# Tuning a minibinder against a YchJ-like protein

The target is a YchJ-like protein from Gammaproteobacteria that contains a middle NTF2-like domain. The binder is a helical miniprotein of 63 residues.

Target sequence: MLCPCGSSLSFNACCQLYITQQVLAKTPELLMRSRFSAYATKNGQYIFETYGTAQRLKQSINEIQSWADECSWIALTIHHSDETTVEFSAYYIVDNTLCELREKSNFTMEQNQWRYIDGQIIVHNEIRKVNRNDLCPCNNYPTAWSVKKGKKFKHCCAK

Starting binder sequence: DLMERLKGAGSDLNLAFHLLLRRVRKKLEKALENGGDPEKLKEIKEEYKEVMEYMEKKVKEFQ

The site spans target strands, which carry Trp73, Tyr92, Leu101, Tyr116 and Ile121, and neighboring helices, which carry Arg35, Tyr39, Trp67 and Glu70. The binder lays its second helix across this surface, flanked by its first and third.

All structures and binding outcomes here are computer predictions, not measurements. Each step mutates the working design, meaning the best so far, and is compared with it.

## Step 1: K7Y and E61D

Binder Lys7, in the first helix, makes a backbone-to-backbone hydrogen bond with target Ile121. Binder Glu61, in the third, rests against target Lys58 and bonds to it through the backbone. Once the K7Y and E61D variant is adopted, the binder is predicted to bind about as before.

Tyr7 adds packing against Ile121, while the shorter Asp61 loses its packing. The backbone bonds survive, which may explain why little changes. Neither mutation is kept.

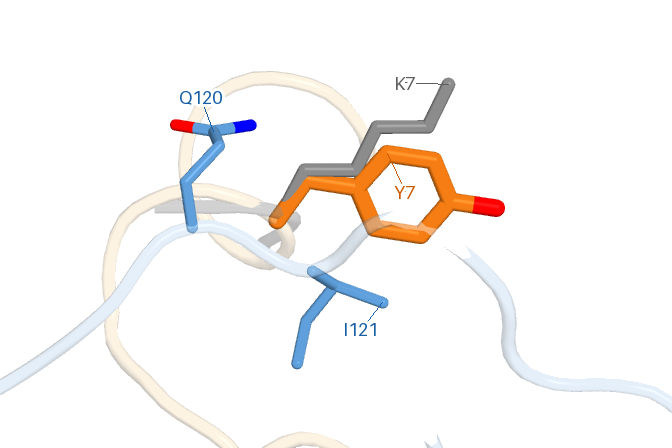
K7Y near target Gln120 and Ile121, with the old side chain gray, the new one orange and target residues blue. These views use one predicted model apiece and draw its polar contacts as dashes; the text counts only contacts that most of the models share.

## Step 2: K7Y

The binder is altered by K7Y alone, at the residue whose backbone pairs with target Ile121. Its predicted grip stays much as it was.

The ring again lies against Ile121, and binder Phe62 now touches target Lys58. Extra contact evidently need not bring a predicted gain, and Lys7 stays.

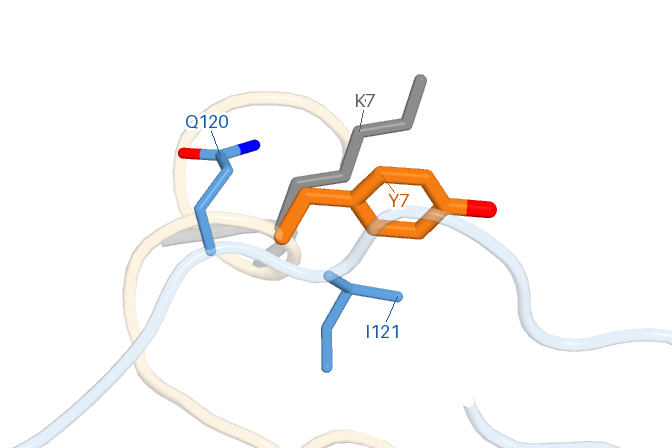
K7Y beside target Gln120 and Ile121.

## Step 3: K7Q and R23Q

Here the Ile121 partner changes together with binder Arg23, which forms a salt bridge from the second helix to target Glu70. Were the binder to take on K7Q and R23Q, the expected result would be little change in binding.

Gln7 keeps the backbone bond. Gln23 loses the bridge and only grazes target Asp95, while binder Phe62 meets target Lys58 and Gln59. The bridge seems dispensable in this setting, but the pair is not retained.

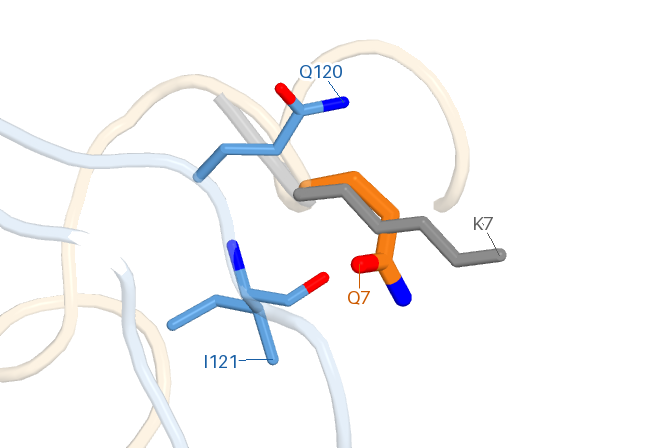
K7Q with target Gln120 and Ile121.

## Step 4: M3Q and L20A

Binder Met3, in the first helix, and Leu20, in the second, have no lasting contact with the target. For M3Q and L20A, computed binding is essentially steady.

The replacements make no lasting contact either, probably the reason they matter so little. The working design is unchanged.

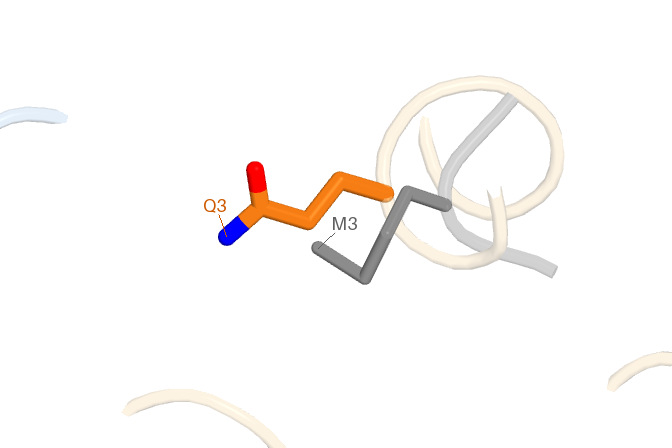
M3Q, with no target residue near enough to draw.

## Step 5: R22V

Binder Arg22, in the second helix, lies against target Val94 and forms salt bridges with Asp95 and Glu126. The R22V variant is a stronger predicted binder than the working design.

Val22 sits against Val94 and Asp95, and binder His18 gains a hydrogen bond to Glu126. This outcome comes despite binder Lys26 losing its bridge to Asp95 and binder Glu29 approaching that like charge. A compact nonpolar group may suit Val94 better than a flexible arginine, since exposed salt bridges compete with water and often contribute little. R22V is carried forward.

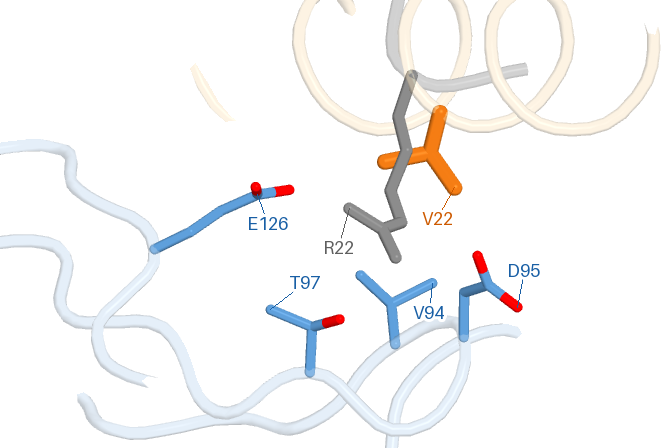
R22V among target Val94, Asp95, Thr97 and Glu126.

## Step 6: L15Y and E47A

Binder Leu15, in the second helix, nestles among target Tyr39, Trp73 and Tyr92. Binder Glu47, in the third, has no steady partner on the target. Once L15Y and E47A are adopted, the binder is predicted to bind more tightly.

Tyr15 keeps those aromatic neighbors and also reaches Leu101. Nearby contacts shift: binder Lys7 gains a backbone bond to target Gln120, and binder Ser11 loses its side-chain bonds to Glu103 and Tyr116. Binder Lys26 regains its bridge. Fuller occupation of the aromatic pocket is plausible, as Ala47 stays clear of the target, but neither mutation is tested alone. Both join the working design.

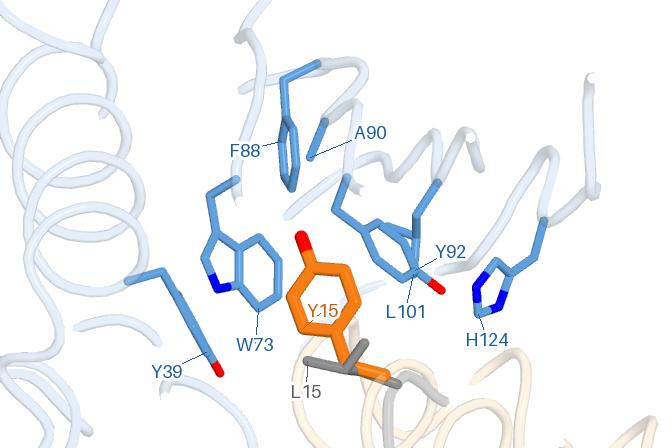
L15Y among target Tyr39, Trp73, Phe88, Ala90, Tyr92, Leu101 and His124.

## Step 7: N14Q and Y15F

Binder Asn14 leans on target Ile121, and Tyr15 occupies the pocket beside it. The binder is altered by N14Q and Y15F. Its modelled grip is thereby greatly loosened.

Gln14 still touches Ile121. Phe15 keeps Trp73 and Tyr92 but trades Tyr39 and Leu101 for Trp67 and Cys71. The tyrosine hydroxyl may help position the ring, although the longer Gln14 could share the blame. Both are dropped.

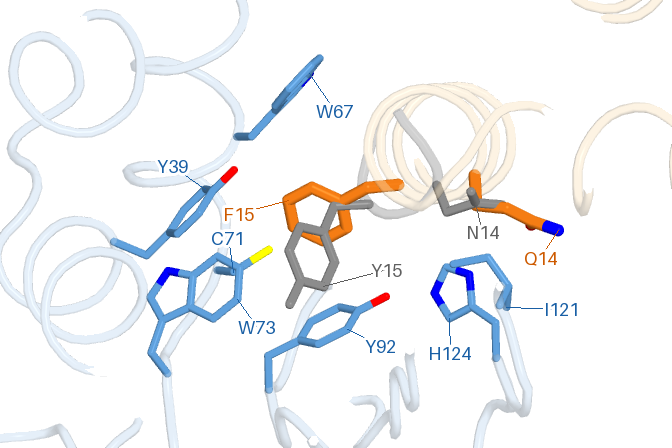
Y15F and N14Q with target Tyr39, Trp67, Cys71, Trp73, Tyr92, Ile121 and His124.

## Step 8: R25Q

Binder Arg25, in the second helix, forms a salt bridge with target Glu126. Were the binder to take on R25Q, the predicted result would be a large loss of binding.

The variant has no reliable placement on the target, so its contacts cannot be read. Shorter, neutral glutamine presumably cannot replace the charge pairing. Arg25 stays.

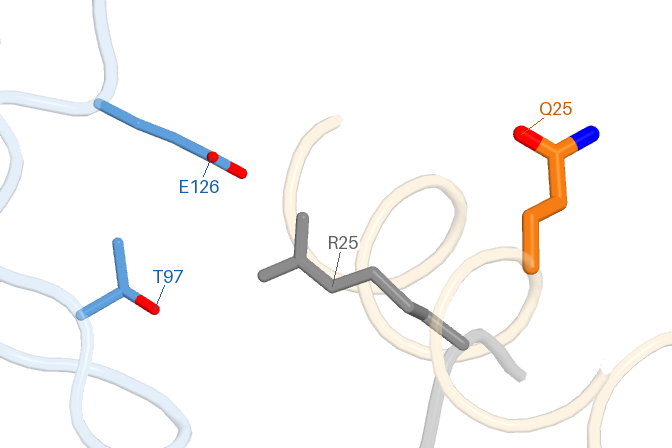
R25Q near target Thr97 and Glu126.

## Step 9: K7L and S11A

Binder Lys7 makes backbone bonds with target Gln120 and Ile121. Binder Ser11, opening the second helix, touches Leu101 and bonds through its backbone to Glu103 and Tyr116. For K7L and S11A, predicted binding is far lower.

Leu7 keeps its bonds and adds packing on Ile121, whereas Ala11 loses the bond to Tyr116. Earlier tolerance at position 7 points toward the missing serine hydroxyl, without proving it responsible. The pair is discarded.

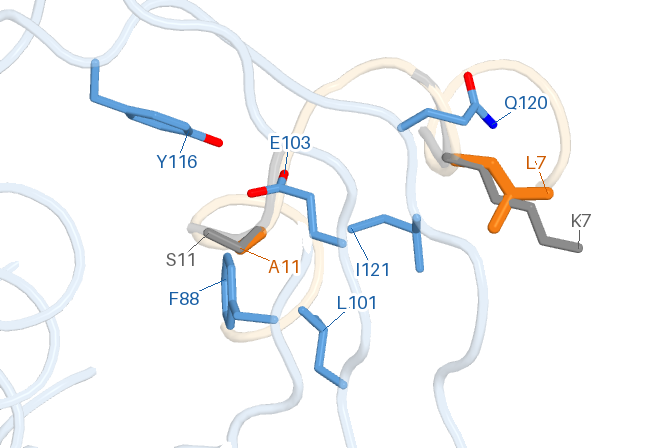
S11A and K7L with target Phe88, Leu101, Glu103, Tyr116, Gln120 and Ile121.

## Step 10: D12H and Y15W

Binder Asp12, early in the second helix, bridges to target Arg35 and both touches and hydrogen bonds with Tyr39 and Tyr51. Binder Tyr15 sits in the aromatic pocket. The D12H and Y15W variant is a much weaker predicted binder than the working design.

No trustworthy arrangement emerges. Both replacements are larger, so crowding is possible, but their effects cannot be separated. Neither is kept.

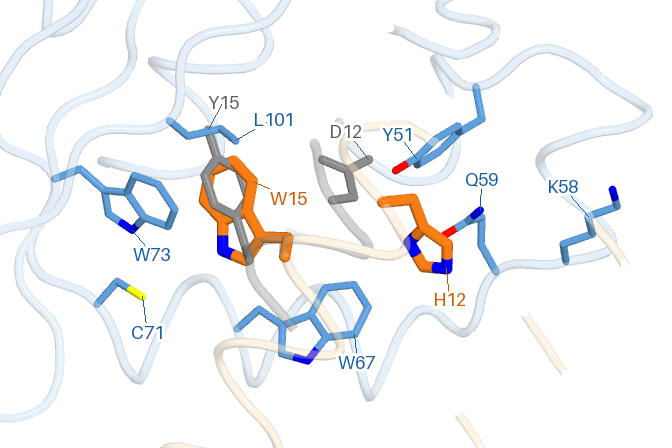
Y15W and D12H with target Tyr51, Lys58, Gln59, Trp67, Cys71, Trp73 and Leu101.

## Step 11: D12S and R23K

Binder Asp12 and Arg23 form salt bridges with target Arg35 and Glu70, respectively. Once D12S and R23K are adopted, the binder is expected to bind far more loosely.

Lys23 preserves its bridge. Ser12 bonds to Tyr39 and Tyr51 and touches Trp67, but loses the Arg35 bridge and its packing on the tyrosines. Serine may offer too little in exchange. The working design stands.

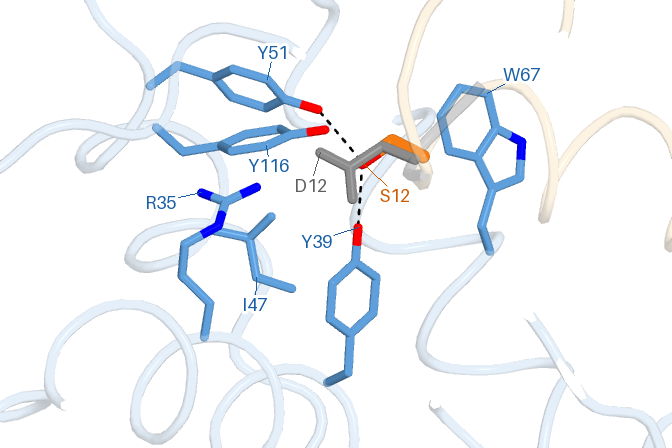
D12S among target Arg35, Tyr39, Ile47, Tyr51, Trp67 and Tyr116.

## Step 12: L6M and R25Y

Binder Leu6, in the first helix, just brushes target Ile121, while Arg25 pairs with Glu126. The binder is altered by L6M and R25Y. Its predicted grip is thereby sharply loosened.

Its position on the target becomes uncertain. As in step 8, removing the charge at position 25 accompanies a large predicted loss, though Met6 may contribute. Both are set aside.

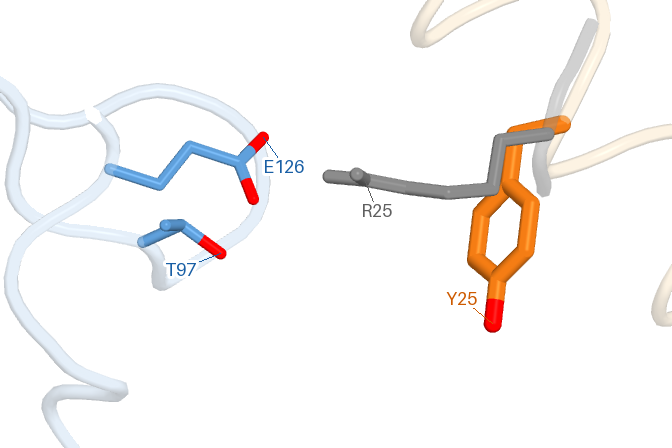
R25Y near target Thr97 and Glu126.

## Step 13: S11N

Binder Ser11 rests on target Leu101, its backbone bonded to Glu103 and Tyr116. Were the binder to take on S11N, the computed result would be a large loss of binding.

Asn11 retains all this, adds side-chain bonds to Glu103 and Tyr116, and presses against Phe88 and Glu103. These contacts do not explain the loss. Perhaps the spot needs a side chain that is both small and polar. Ser11 remains.

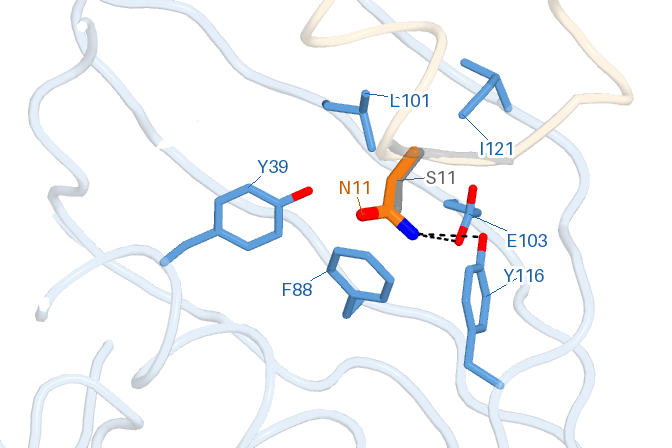
S11N among target Tyr39, Phe88, Leu101, Glu103, Tyr116 and Ile121.

## Step 14: D12Y

Binder Asp12 engages target Arg35, Tyr39 and Tyr51. For D12Y, modelled binding is much lower.

Tyr12 keeps Tyr51 but otherwise turns to Gln59, Ile64 and Trp67, bonding to Glu63 and the Ser60 backbone. Binder Lys58 loses its bridge to Glu63, and binder Lys26 its bridge to Asp95. The ring may be too large for the original niche, unsettling the wider interface. It is not kept.

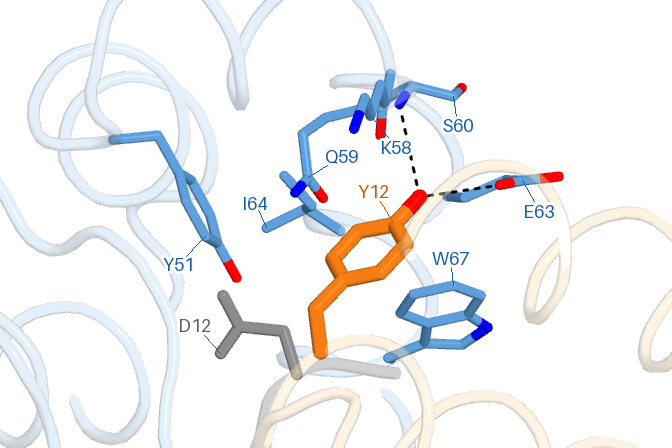
D12Y with target Tyr51, Lys58, Gln59, Ser60, Glu63, Ile64 and Trp67.

## Step 15: D12P and R23K

Binder Asp12 still holds target Arg35 and the neighboring tyrosines, and Arg23 pairs with Glu70. The D12P and R23K variant is a stronger predicted binder than the working design.

Pro12 gives up the polar bonds and settles against Tyr51 and Tyr116. Binder Ser11 regains its side-chain bond to Glu103, and Lys23 keeps the Glu70 bridge. Step 11 also contains R23K, so the difference between these variants comes from proline replacing serine. Proline's compact ring suits aromatic surfaces, and its rigid backbone fits a helix's first turn, which may more than repay the lost Arg35 bridge. Both mutations are carried forward.

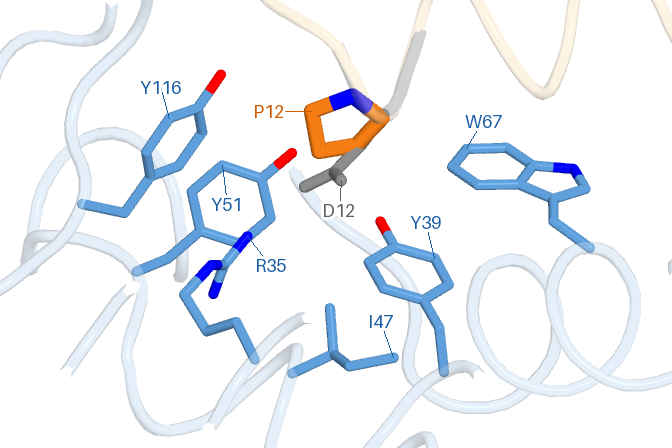
D12P among target Arg35, Tyr39, Ile47, Tyr51, Trp67 and Tyr116.

## Step 16: K58P

Binder Lys58, within the third helix, forms a salt bridge with target Glu63. Once K58P is adopted, the binder is predicted to bind far more loosely.

No dependable bound structure is found. Besides removing the charge, a proline this far into a helix interrupts backbone hydrogen bonding and probably distorts it. The lysine stays.

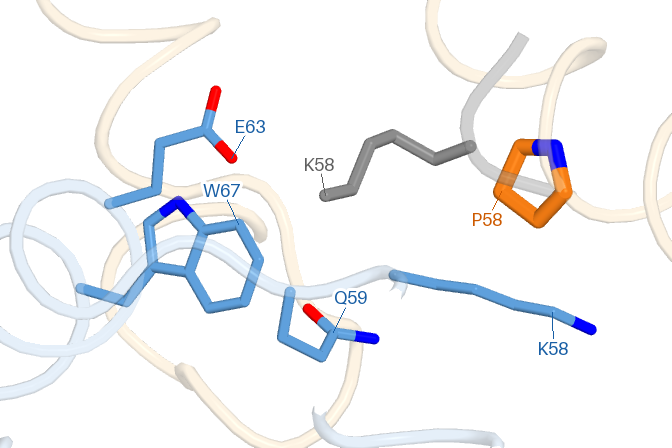
K58P, overlaid on the earlier design's pose, with target Lys58, Gln59, Glu63 and Trp67.

## Step 17: G10R

Binder Gly10, in the loop before the second helix, bonds backbone to backbone with target Gly119. The binder is altered by G10R. Its predicted grip is thereby greatly loosened.

The variant cannot be placed with confidence. Arginine may obstruct the close backbone approach or disfavor a turn that glycine makes easily. Gly10 is retained.

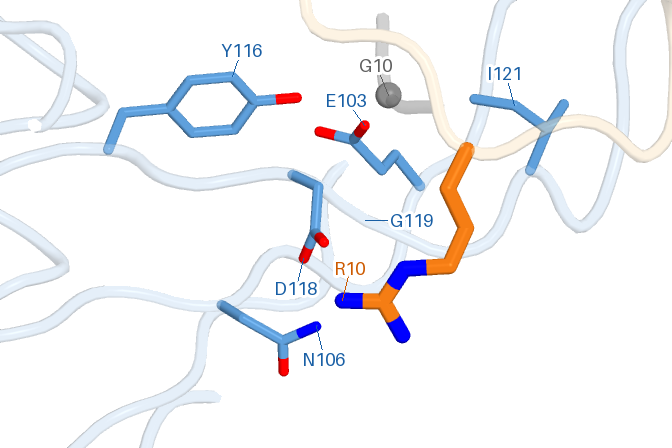
G10R, overlaid on the earlier design's pose, with target Glu103, Asn106, Tyr116, Asp118, Gly119 and Ile121.

## The final design

The best design comes from step 15 and carries D12P, L15Y, R22V, R23K and E47A. It is predicted to bind far better than the starting design, with a confidently modelled interface.

Final binder sequence: DLMERLKGAGSPLNYAFHLLLVKVRKKLEKALENGGDPEKLKEIKEAYKEVMEYMEKKVKEFQ

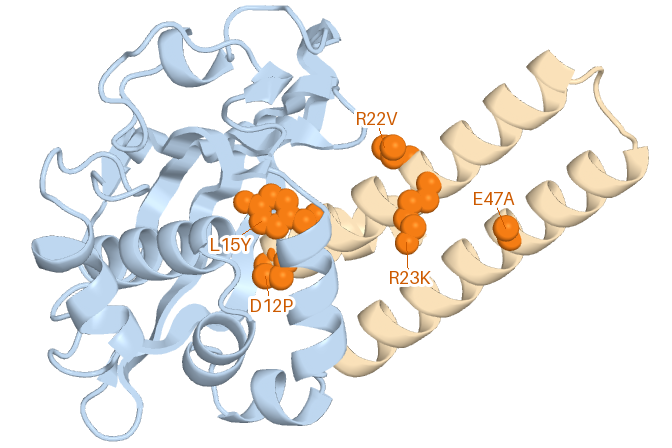
The final complex, with the target pale blue, the binder pale orange and side chains that differ from the start as orange spheres.

## What this target wants

The predictions favor a closely fitted second helix and the loop leading into it. They prefer binder Gly10 against target Gly119, a small polar Ser11 beside Glu103, and a compact Pro12 against Tyr51 and Tyr116. Further along, they favor Tyr15 in the pocket of Tyr39, Trp73, Tyr92 and Leu101, though it is only ever changed alongside another residue. They also favor nonpolar Val22 against target Val94 and positively charged Arg25 facing Glu126.

Binder positions 3, 7, 20, 23 and 61 appear more forgiving. The predictions argue against bulk at positions 10 to 12, a neutral residue at 25, and proline inside the third helix, where binder Lys58 meets target Glu63. Throughout, they reward side chains that fit their surroundings more consistently than ones that simply add contacts.